Biochemist: The target is an amphibian C-factor-like protein, and the binder is a 65-residue minibinder built from three helices. Here are the two chains.
Target sequence: MAPQRILITGCNRGIGLELVHQLLQQPNPPKQIFATCRNPNSPQNQKLNELAAQNPSVVVIKLEATNSNSIQEAKKEVEKHLHGAGLNVLINNAGIMSDSRPESADSEDFLNVYNTNVVGPLLITKAFLPFLKKAAKENPDKPLGCGKSALINVSTLLGSIEKTPETFFSFPVLSYRCSKAALNMLTRCQSLEFQKDGILCTALHPGWVQTDLGGPHAPLTVDQSVKGIIKVLGNLSENHAGILVDWEGNIIPW
Starting binder: SEEELRRLAREAFREWIAAFARFMRNGGDDDRERASAAWEHFSYLYEQQPPEEKQEYLEQLQDFF

Modelled complex:
């Protein structure tokens, strides 16, 4: 149910940072939380660094999601801390947004968003897959889920092809939508491929989360979204393989 | 002025986020049209912002969406 060792990408702010914070406060917190960021020394990483300074279970890992050398260095650093143990959960949370309308979109923007939101999760998963497989082998009697081995790709409702007519004219972004639809497909393929290895693969929509500039009218605070996400993670089972679920556990169509 | 455009863009952003959230909660053609109109208004002001301000909005949108 609860993972012993978890890696989360994109932890300098937002959902990633709050996940680290709330996982530490669970009744049975993880033994190790590998929290990645692009620039550990930047001011934007100060809150994560403070958490790590106060909590030895939190290990800050430098990771640039689309840089193969950075991914390999992160793999080596995590491996040192694992001491031969497996990694129960990988959360691909890092991503980027662009505002690309149909008339103004260009190939550089489209490719850049795709690279970060799809290729990044692909390459990171490939690098950490041996550790996910090891966690599954270490827990043969556990059911599919985060207590055994799971891969979580953070996506969005905006990547739902079926739901696009409802949301498109309210935010007609192409590159982000296409990237998250591709991430949903990647999650489906990973689920089918890795099921034999005891790895549960699920895509997750964190909801419409309040921001400083957006004001108080968004439905969820970061705290509320992450509280829901942690409950969903604790309840993941074979019924969630290869699907998109929201922070309340509701299924979102492709 | 540059400061006035920044203020108007921030106000429009909040209005758009609120209209979008209302549409997601309620559905219906009126709320959909309001969310779409609020997006167009914000988008117009956003395009006039300097690069660093645009990047801040994108980070906020990444967290919201």
């Amino acid at each position: 149910m609860a993972p012993q060792r978890i890696l989360i990408t994109g932890c300098n702010r937002g959902i990633g940072l709050e996940l680290v914070h709330q996982l530490l406060q669970q009744p049975n917190p993880p033994k190790q939380i590998f929290a990645t960021c692009r620039n550990p020394n930047s001011p934007q990483n100060q809150k994560l660094n403070e958490l790590a300074a106060q909590n030895p279970s939190v290990v800050v890992i430098k990771l640039e999601a689309t840089n193969s050398n950075s991914i390999q260095e992160a793999k080596k650093e995590v491996e040192k801390h694992l001491h031969g143990a497996g990694l129960n959960v990988l959360i691909n949370n890092a991503g980027i947004m662009s505002d690309s309308r149909p008339e103004s979109a260009d190939s550089e923007d489209f490719l850049n968003v795709y690279n970060t939101n799809v290729v990044g999760p692909l390459l990171i998963t490939k690098a950490f897959l041996p550790f996910l497989k090891k966690a599954a082998k270490e827990n043969p009697d556990k059911p599919l889920g985060c207590g055994k081995s799971a891969l979580i790709n953070v996506s969005t409702l905006l990547g739902s092809i079926e739901k696009t007519p409802e949301t498109f004219f309210s935010f007609p972004v192409l590159s982000y939508r296409c990237s998250k639809a591709a991430l949903n497909m990647l999650t489906r393929c990973q689920s089918l491929e890795f099921q034999k290895d005891g790895i549960l693969c699920t895509a997750l929509h964190p909801g419409w989360v309040q921001t400083d500039l957006g004001g108080p009218h968004a439905p969820l605070t970061v705290d509320q979204s992450v509280k829901g996400i942690i409950k969903v993670l604790g309840n993941l089972s074979e019924n969630h393989a290869g699907i998109l679920v929201d922070w309340e556990g509701n299924i979102i169509p492709w | 002025s540059e400061e006035e455009l920044r203020r108007l863009a921030r106000e429009a952003f909040r209005e758009w986020i609120a209209a979008f959230a209302r549409f997601m909660r309620n559905g219906g053609d009126d709320d959909r049209e309001r969310a779409s109109a609020a997006w167009e208004h914000f988008s117009y002001l956003y395009e006039q912002q300097p690069p660093e301000e645009k990047q801040e909005y994108l980070e906020q949108l990444q967290d919201f969406f």
Which surface of the target does the binder cover?

Structural biologist: A groove with greasy walls and charged edges. The target's Trp208, Leu213, Gly214 and Ala218 lie under helices 1 and 3 of the binder. Its Phe169, Ser170, Phe171 and Pro172 face helices 1 and 2. Around the rim sit Arg13, the loop from Gly95 to Asp99, and Arg101. All of this, contacts and outcomes alike, comes from a structure prediction model, not from measurement, and real binding may differ.

Biochemist: Start with Phe23Asn, Asp63Pro and Phe64Leu together. On helix 1, Phe23 lies on the target's Glu166. Near the end of helix 3, Asp63 forms a salt bridge with the target's Arg13, while Phe64 covers Trp208 and Ala218 and pairs backbone to backbone with Val209. What do the replacements do to the interaction?

Structural biologist: They are predicted to loosen it, so the starting design remains the incumbent. Asn23 gains a hydrogen bond to the backbone of the target's Glu166, and Leu64 still reaches Trp208, but without the backbone pairing. Pro63 only rests against Arg13. Having no charge, it can't replace the salt bridge, which is a likely part of the loss.

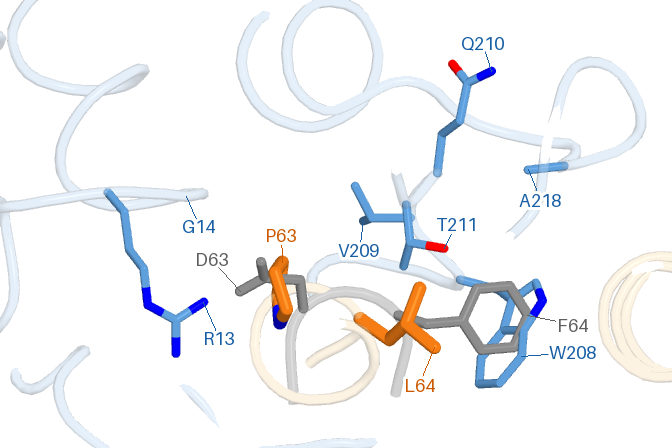
Close-up of Phe64Leu and Asp63Pro near the target's Arg13, Trp208, Val209 and Ala218, with the old side chains gray, the new ones orange and the target's residues blue. Each close-up shows one of several predicted models, with close polar atoms joined by dashes; the description keeps to bonds found in a majority of the models.

Biochemist: Next, Arg32Leu on helix 2 with Leu58Ala on helix 3. Arg32 only grazes the target's Glu166 and Ser170, whereas Leu58 sits against Met97, Ser98 and Asp99. The binding consequence?

Structural biologist: Decline, and a steep one by prediction. The incumbent stands. The model no longer places the binder with any confidence, so there are no new contacts to read. Alanine is much smaller than leucine and probably leaves the Met97 loop poorly covered, though the pair can't be separated.

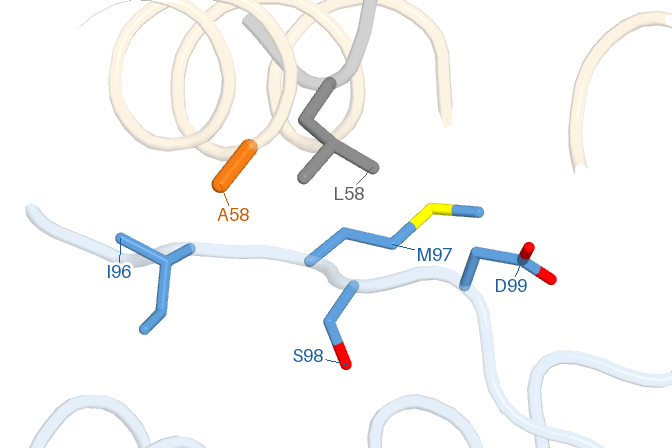
Close-up of Leu58Ala beside the target's Ile96, Met97, Ser98 and Asp99.

Biochemist: Now Ala21Arg, Phe64Tyr and Phe65Ile. Ala21, on helix 1, touches the target's Pro219. Phe64 has the contacts you described. Phe65, at the chain's end, nestles among Met97, Leu158, Phe171 and Trp208, and its backbone hydrogen-bonds to Thr156. Do these cost us anything in binding?

Structural biologist: Yes, a great deal of binding is predicted to be lost, and the starting design is kept. Again the model finds no reliable placement. One plausible factor is that isoleucine lacks the aromatic ring that Phe65 offers this greasy pocket, but three changes at once leave the blame open.

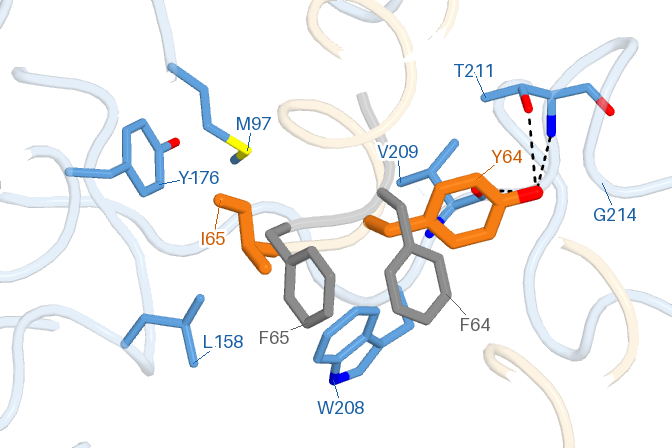
Close-up of Phe65Ile and Phe64Tyr near the target's Met97, Leu158, Trp208 and Val209.

Biochemist: Then Ser36Ile on helix 2 and Gln62His on helix 3. The Ser36 side chain hydrogen-bonds to the backbone of the target's Phe169 and rests on that residue. Gln62 does the same with Gly95, and also touches Ile96. Does the pair retain, exceed or fall short of the incumbent's binding?

Structural biologist: It exceeds it, according to the prediction, so Ile36 and His62 are carried forward. Ile36 lies on the target's Phe169 and Ser170, and His62 keeps Gly95 and Ile96 while adding Tyr176. Both side-chain hydrogen bonds go. The likely gain is greasy and aromatic contact in their place, with the credit shared.

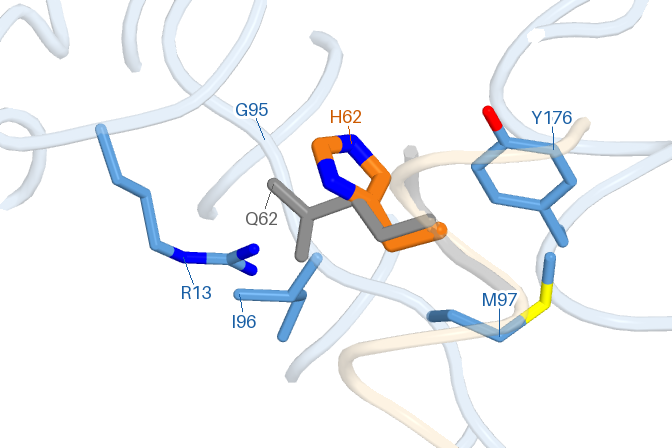
Close-up of Gln62His beside the target's Gly95, Ile96, Met97 and Tyr176.

Biochemist: Suppose someone swaps in Ala18Gly, Ala21Val and Phe65Tyr. Ala18 touches the target's His217 from helix 1, Ala21 touches Pro219, and Phe65 fills its pocket as before. Is that an upgrade?

Structural biologist: No, a predicted downgrade, and the incumbent with Ile36 and His62 stays. Tyr65 keeps every contact Phe65 had, and Val21 still meets Pro219. Gly18, however, hardly reaches His217. Glycine also tends to loosen a helix, which may contribute, but the contacts don't settle which replacement hurts.

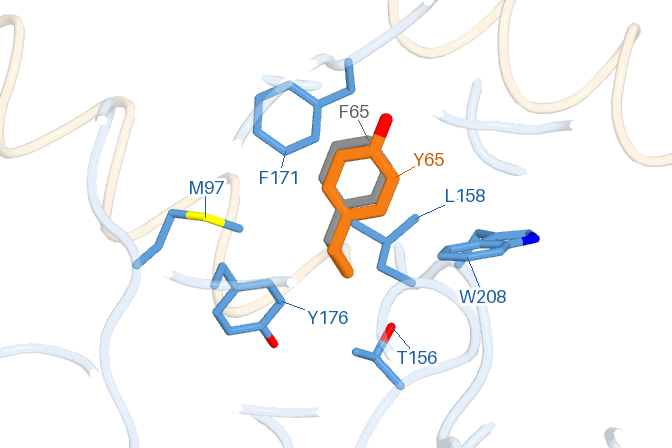
Close-up of Phe65Tyr among the target's Met97, Leu158, Phe171 and Trp208.

Biochemist: What about affinity with Trp16Arg and Glu56Phe? On helix 1, the Trp16 side chain hydrogen-bonds to the backbone of the target's Ser170 and covers Phe171. Glu56, on helix 3, lies along Leu213.

Structural biologist: The model lowers it sharply, so neither replacement is kept. Arg16 still touches the target's Phe171 and even gains a salt bridge with Asp99, while Phe56 stays on Leu213. Elsewhere, the binder's Met24 loses Trp208. These contacts don't explain so large a drop. The lesson is that a new salt bridge doesn't guarantee a better design.

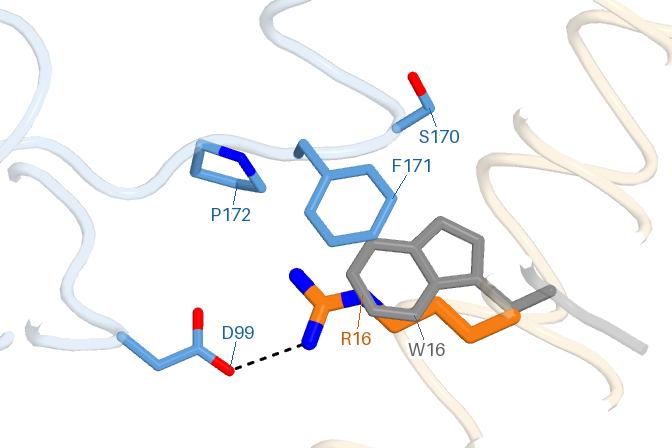
Close-up of Trp16Arg near the target's Asp99, Ser170, Phe171 and Pro172.

Biochemist: Two conservative changes next: Ile17Val on helix 1 and Glu47Asp on helix 2. Ile17 rests on the target's Gly214. Glu47 sits close to Asp99, like charge facing like. What happens to the interaction?

Structural biologist: It tightens, by prediction, and Val17 and Asp47 join the incumbent. Val17 touches the target's Ala218 as well as Gly214, and Asp47 forms a salt bridge with Arg101. Trading a repulsive neighbor for an attractive one is a reasonable explanation, although the two replacements weren't tested apart.

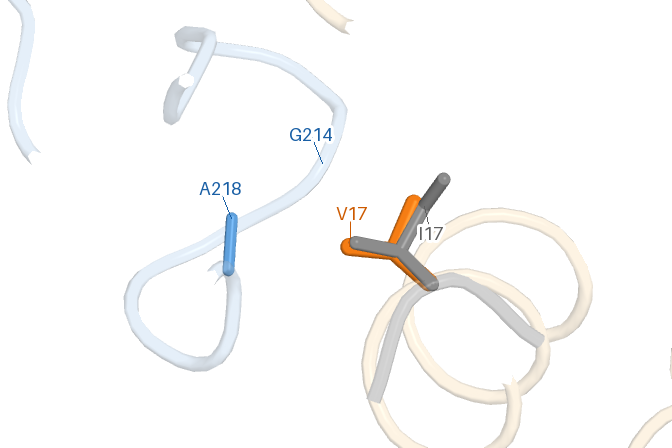
Close-up of Ile17Val beside the target's Gly214 and Ala218.

Biochemist: Now Arg10Ser on helix 1 and His62Phe on helix 3. Arg10 lies on the target's Leu213, and His62 now touches Gly95, Ile96, Met97 and Tyr176. A verdict on the binding consequence?

Structural biologist: Decline, in the model's estimate, so Arg10 and His62 remain. Phe62 holds on to the target's Gly95, Ile96 and Tyr176 but loses Met97. Ser10 scarcely meets Leu213, probably because it is too short to cover it. Either change could carry the loss.

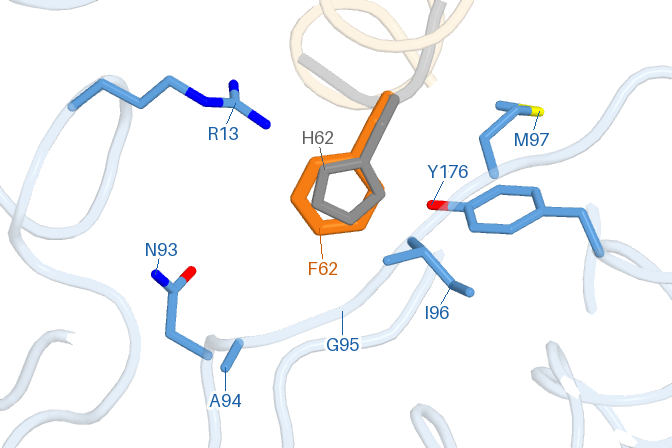
Close-up of His62Phe near the target's Gly95, Ile96, Met97 and Tyr176.

Biochemist: Consider Glu56Ala with Phe64Leu, both on helix 3. Glu56 runs along the target's Leu213, and Phe64 still has Trp208, Ala218 and the backbone pairing with Val209. Is there a cost in binding?

Structural biologist: Yes, a large predicted loss, and the incumbent is unchanged. Leu64 gives up all three of those contacts and touches only the target's Thr211. Ala56 barely meets Leu213. Leucine has no aromatic ring to set against Trp208, which may be why this end of the helix fares badly.

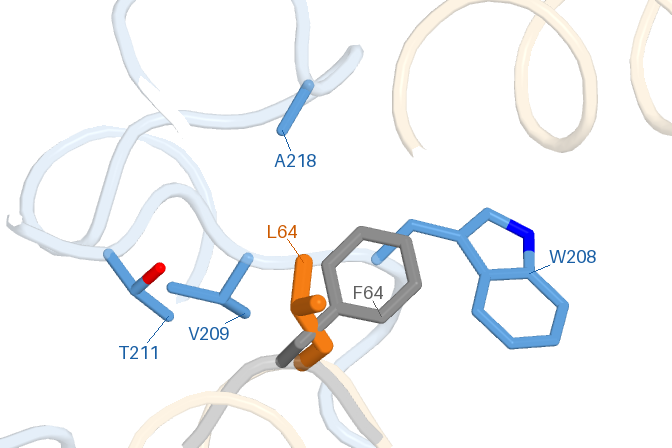
Close-up of Phe64Leu near the target's Trp208, Val209, Thr211 and Ala218.

Biochemist: Phe64Leu comes round again, this time with Tyr57Glu. Tyr57, on helix 3, covers the target's Leu213, and Phe64 is as before. Does the pair match, beat or fall short of the incumbent?

Structural biologist: It falls far short in the prediction, and the incumbent holds its place. The binder can't be positioned confidently, so no contacts can be compared. Putting a negative charge where an aromatic ring covered the greasy Leu213 is a likely problem, though Leu64 may share the blame.

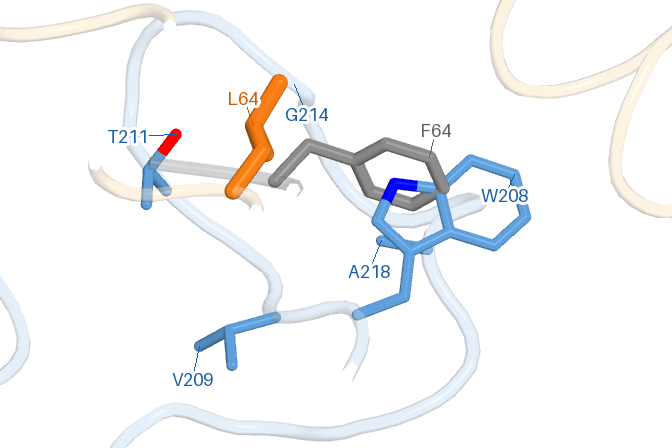
Close-up of Phe64Leu near the target's Trp208, Val209, Thr211 and Ala218.

Biochemist: Would Asp63Tyr plus Phe64Arg be an upgrade? Asp63 is bridged to the target's Arg13, and Phe64 keeps its place on Trp208 and Ala218, paired with Val209.

Structural biologist: No, a severe downgrade by prediction, so both original residues stay. Arg64 does well on paper: it still touches the target's Trp208, keeps the backbone pairing with Val209 and adds a side-chain hydrogen bond to that residue's backbone. Tyr63 shifts to Gly14 and can't form the salt bridge with Arg13. That missing charge is a plausible part of the loss.

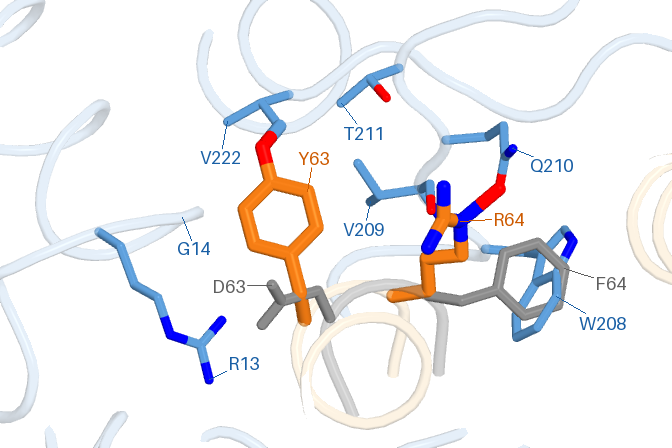
Close-up of Phe64Arg and Asp63Tyr near the target's Arg13, Gly14, Trp208 and Val209.

Biochemist: And affinity with Phe20Leu and Ile36Tyr? Phe20, on helix 1, reaches the target's Ser170 and Trp208. Ile36, on helix 2, covers Phe169 and Ser170.

Structural biologist: The model lowers it, and Phe20 and Ile36 are retained. Leu20 keeps the target's Trp208 and Tyr36 keeps Phe169, but both lose Ser170. Leucine is smaller than phenylalanine and probably fills less of the space there. How much Tyr36 matters by itself is unclear.

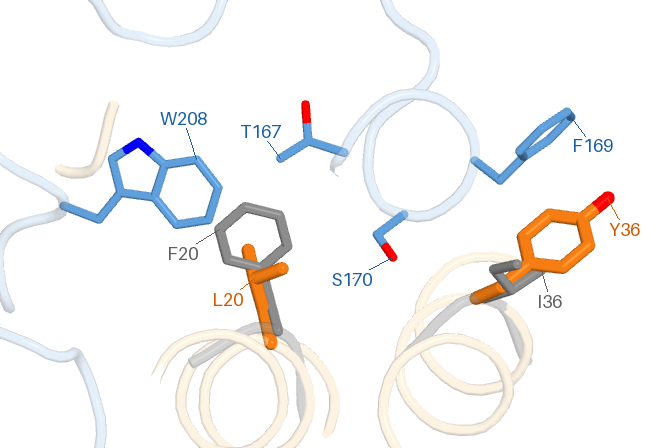
Close-up of Phe20Leu and Ile36Tyr near the target's Thr167, Phe169, Ser170 and Trp208.

Biochemist: Ala21Arg returns, now with Arg32Glu. Ala21 touches the target's Pro219, and Arg32 just brushes Phe169. What becomes of the interaction?

Structural biologist: It loosens badly, the model suggests, and the incumbent is kept. Arg21 stays on the target's Pro219 and gains a side-chain hydrogen bond to the backbone of Trp208. Glu32 has no lasting contact. A long, charged side chain probably crowds a spot that suits a small one, since nearby Val17 and Phe64 both lose Ala218.

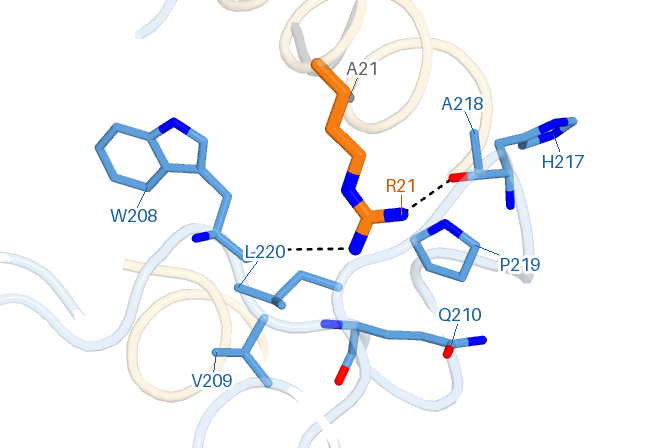
Close-up of Ala21Arg near the target's Trp208, His217, Ala218 and Pro219.

Biochemist: Next, three aromatic exchanges: Trp16His, Trp39Tyr and Tyr57Phe. Trp16 has its hydrogen bond to the Ser170 backbone and its contact with the target's Phe171. Trp39, on helix 2, covers Ser170, Phe171 and Pro172. Tyr57 lies on Leu213. The consequence?

Structural biologist: Improvement, as predicted, and all three replacements enter the incumbent. His16 hardly touches the target's Ser170 and Phe171. Tyr39 keeps its three contacts and adds Arg101, and Phe57 stays on Leu213. Phenylalanine lacks tyrosine's hydroxyl, which may suit the greasy leucine better, but the gain belongs to the trio.

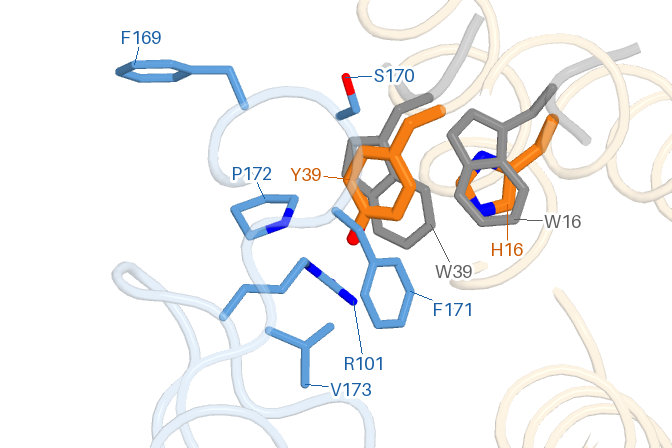
Close-up of Trp39Tyr and Trp16His near the target's Arg101, Ser170, Phe171 and Pro172.

Biochemist: Now Phe23His and Asn26Leu, both on helix 1. Phe23 rests on the target's Glu166, while Asn26 has no steady contact. Do they cost us binding?

Structural biologist: Yes, the predicted loss is large, and the incumbent survives. Neither His23 nor Leu26 makes a steady contact with the target. Farther away, Gln60 loses its hydrogen bond to the backbone of Asp212. Histidine is more polar than phenylalanine and perhaps covers this spot less well, but Leu26 could also be involved.

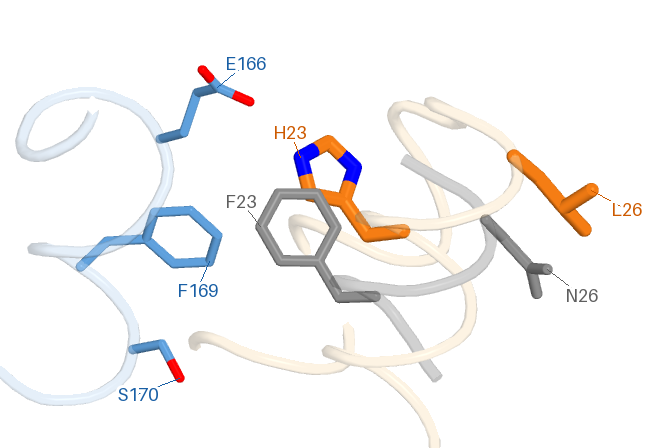
Close-up of Phe23His and Asn26Leu near the target's Glu166, Phe169 and Ser170.

Biochemist: So which design comes out on top?

Structural biologist: The one carrying Trp16His, Ile17Val, Ser36Ile, Trp39Tyr, Glu47Asp, Tyr57Phe and Gln62His. It is predicted to bind far better than the start, and the model places it confidently.
Best design: SEEELRRLAREAFREHVAAFARFMRNGGDDDRERAIAAYEHFSYLYDQQPPEEKQEFLEQLHDFF

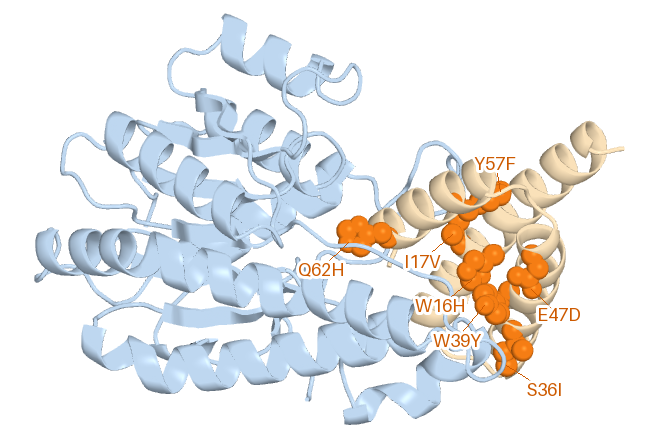
The whole final complex, with the target pale blue, the binder pale orange and the side chains that differ from the start shown as orange spheres.

Biochemist: What, then, does this target want from a binder?

Structural biologist: The predictions favor a greasy, largely aromatic core with well-placed charges at its rim. Every round combined replacements, so these are leanings, not proofs. At the end of helix 3, keep Phe64 on the target's Trp208 and Phe65 in the pocket formed by Met97, Leu158, Phe171 and Trp208. Every set that altered either one did worse. Leu58 should stay large enough to cover the Met97 loop, and position 57 favors an uncharged aromatic residue over Leu213.

Biochemist: And the other two helices?

Structural biologist: On helix 1, keep Phe20 and Phe23 aromatic and greasy, and leave Ala21 small. Valine fits at 17. On helix 2, isoleucine at 36 and tyrosine at 39 suit the stretch from Phe169 to Pro172. Position 16 tolerates histidine, at least alongside Tyr39 and Phe57.

Biochemist: Where does charge belong?

Structural biologist: Asp63 opposite the target's Arg13, and Asp47 within reach of Arg101. His62 suits the patch around Gly95, Ile96 and Tyr176 better than glutamine or phenylalanine did in the sets tried. What to avoid is arginine at 16 or 21, a negative charge at 57, and the loss of Asp63's charge. Above all, don't judge a replacement by one new hydrogen bond or salt bridge: several sets gained one and were still predicted to bind worse.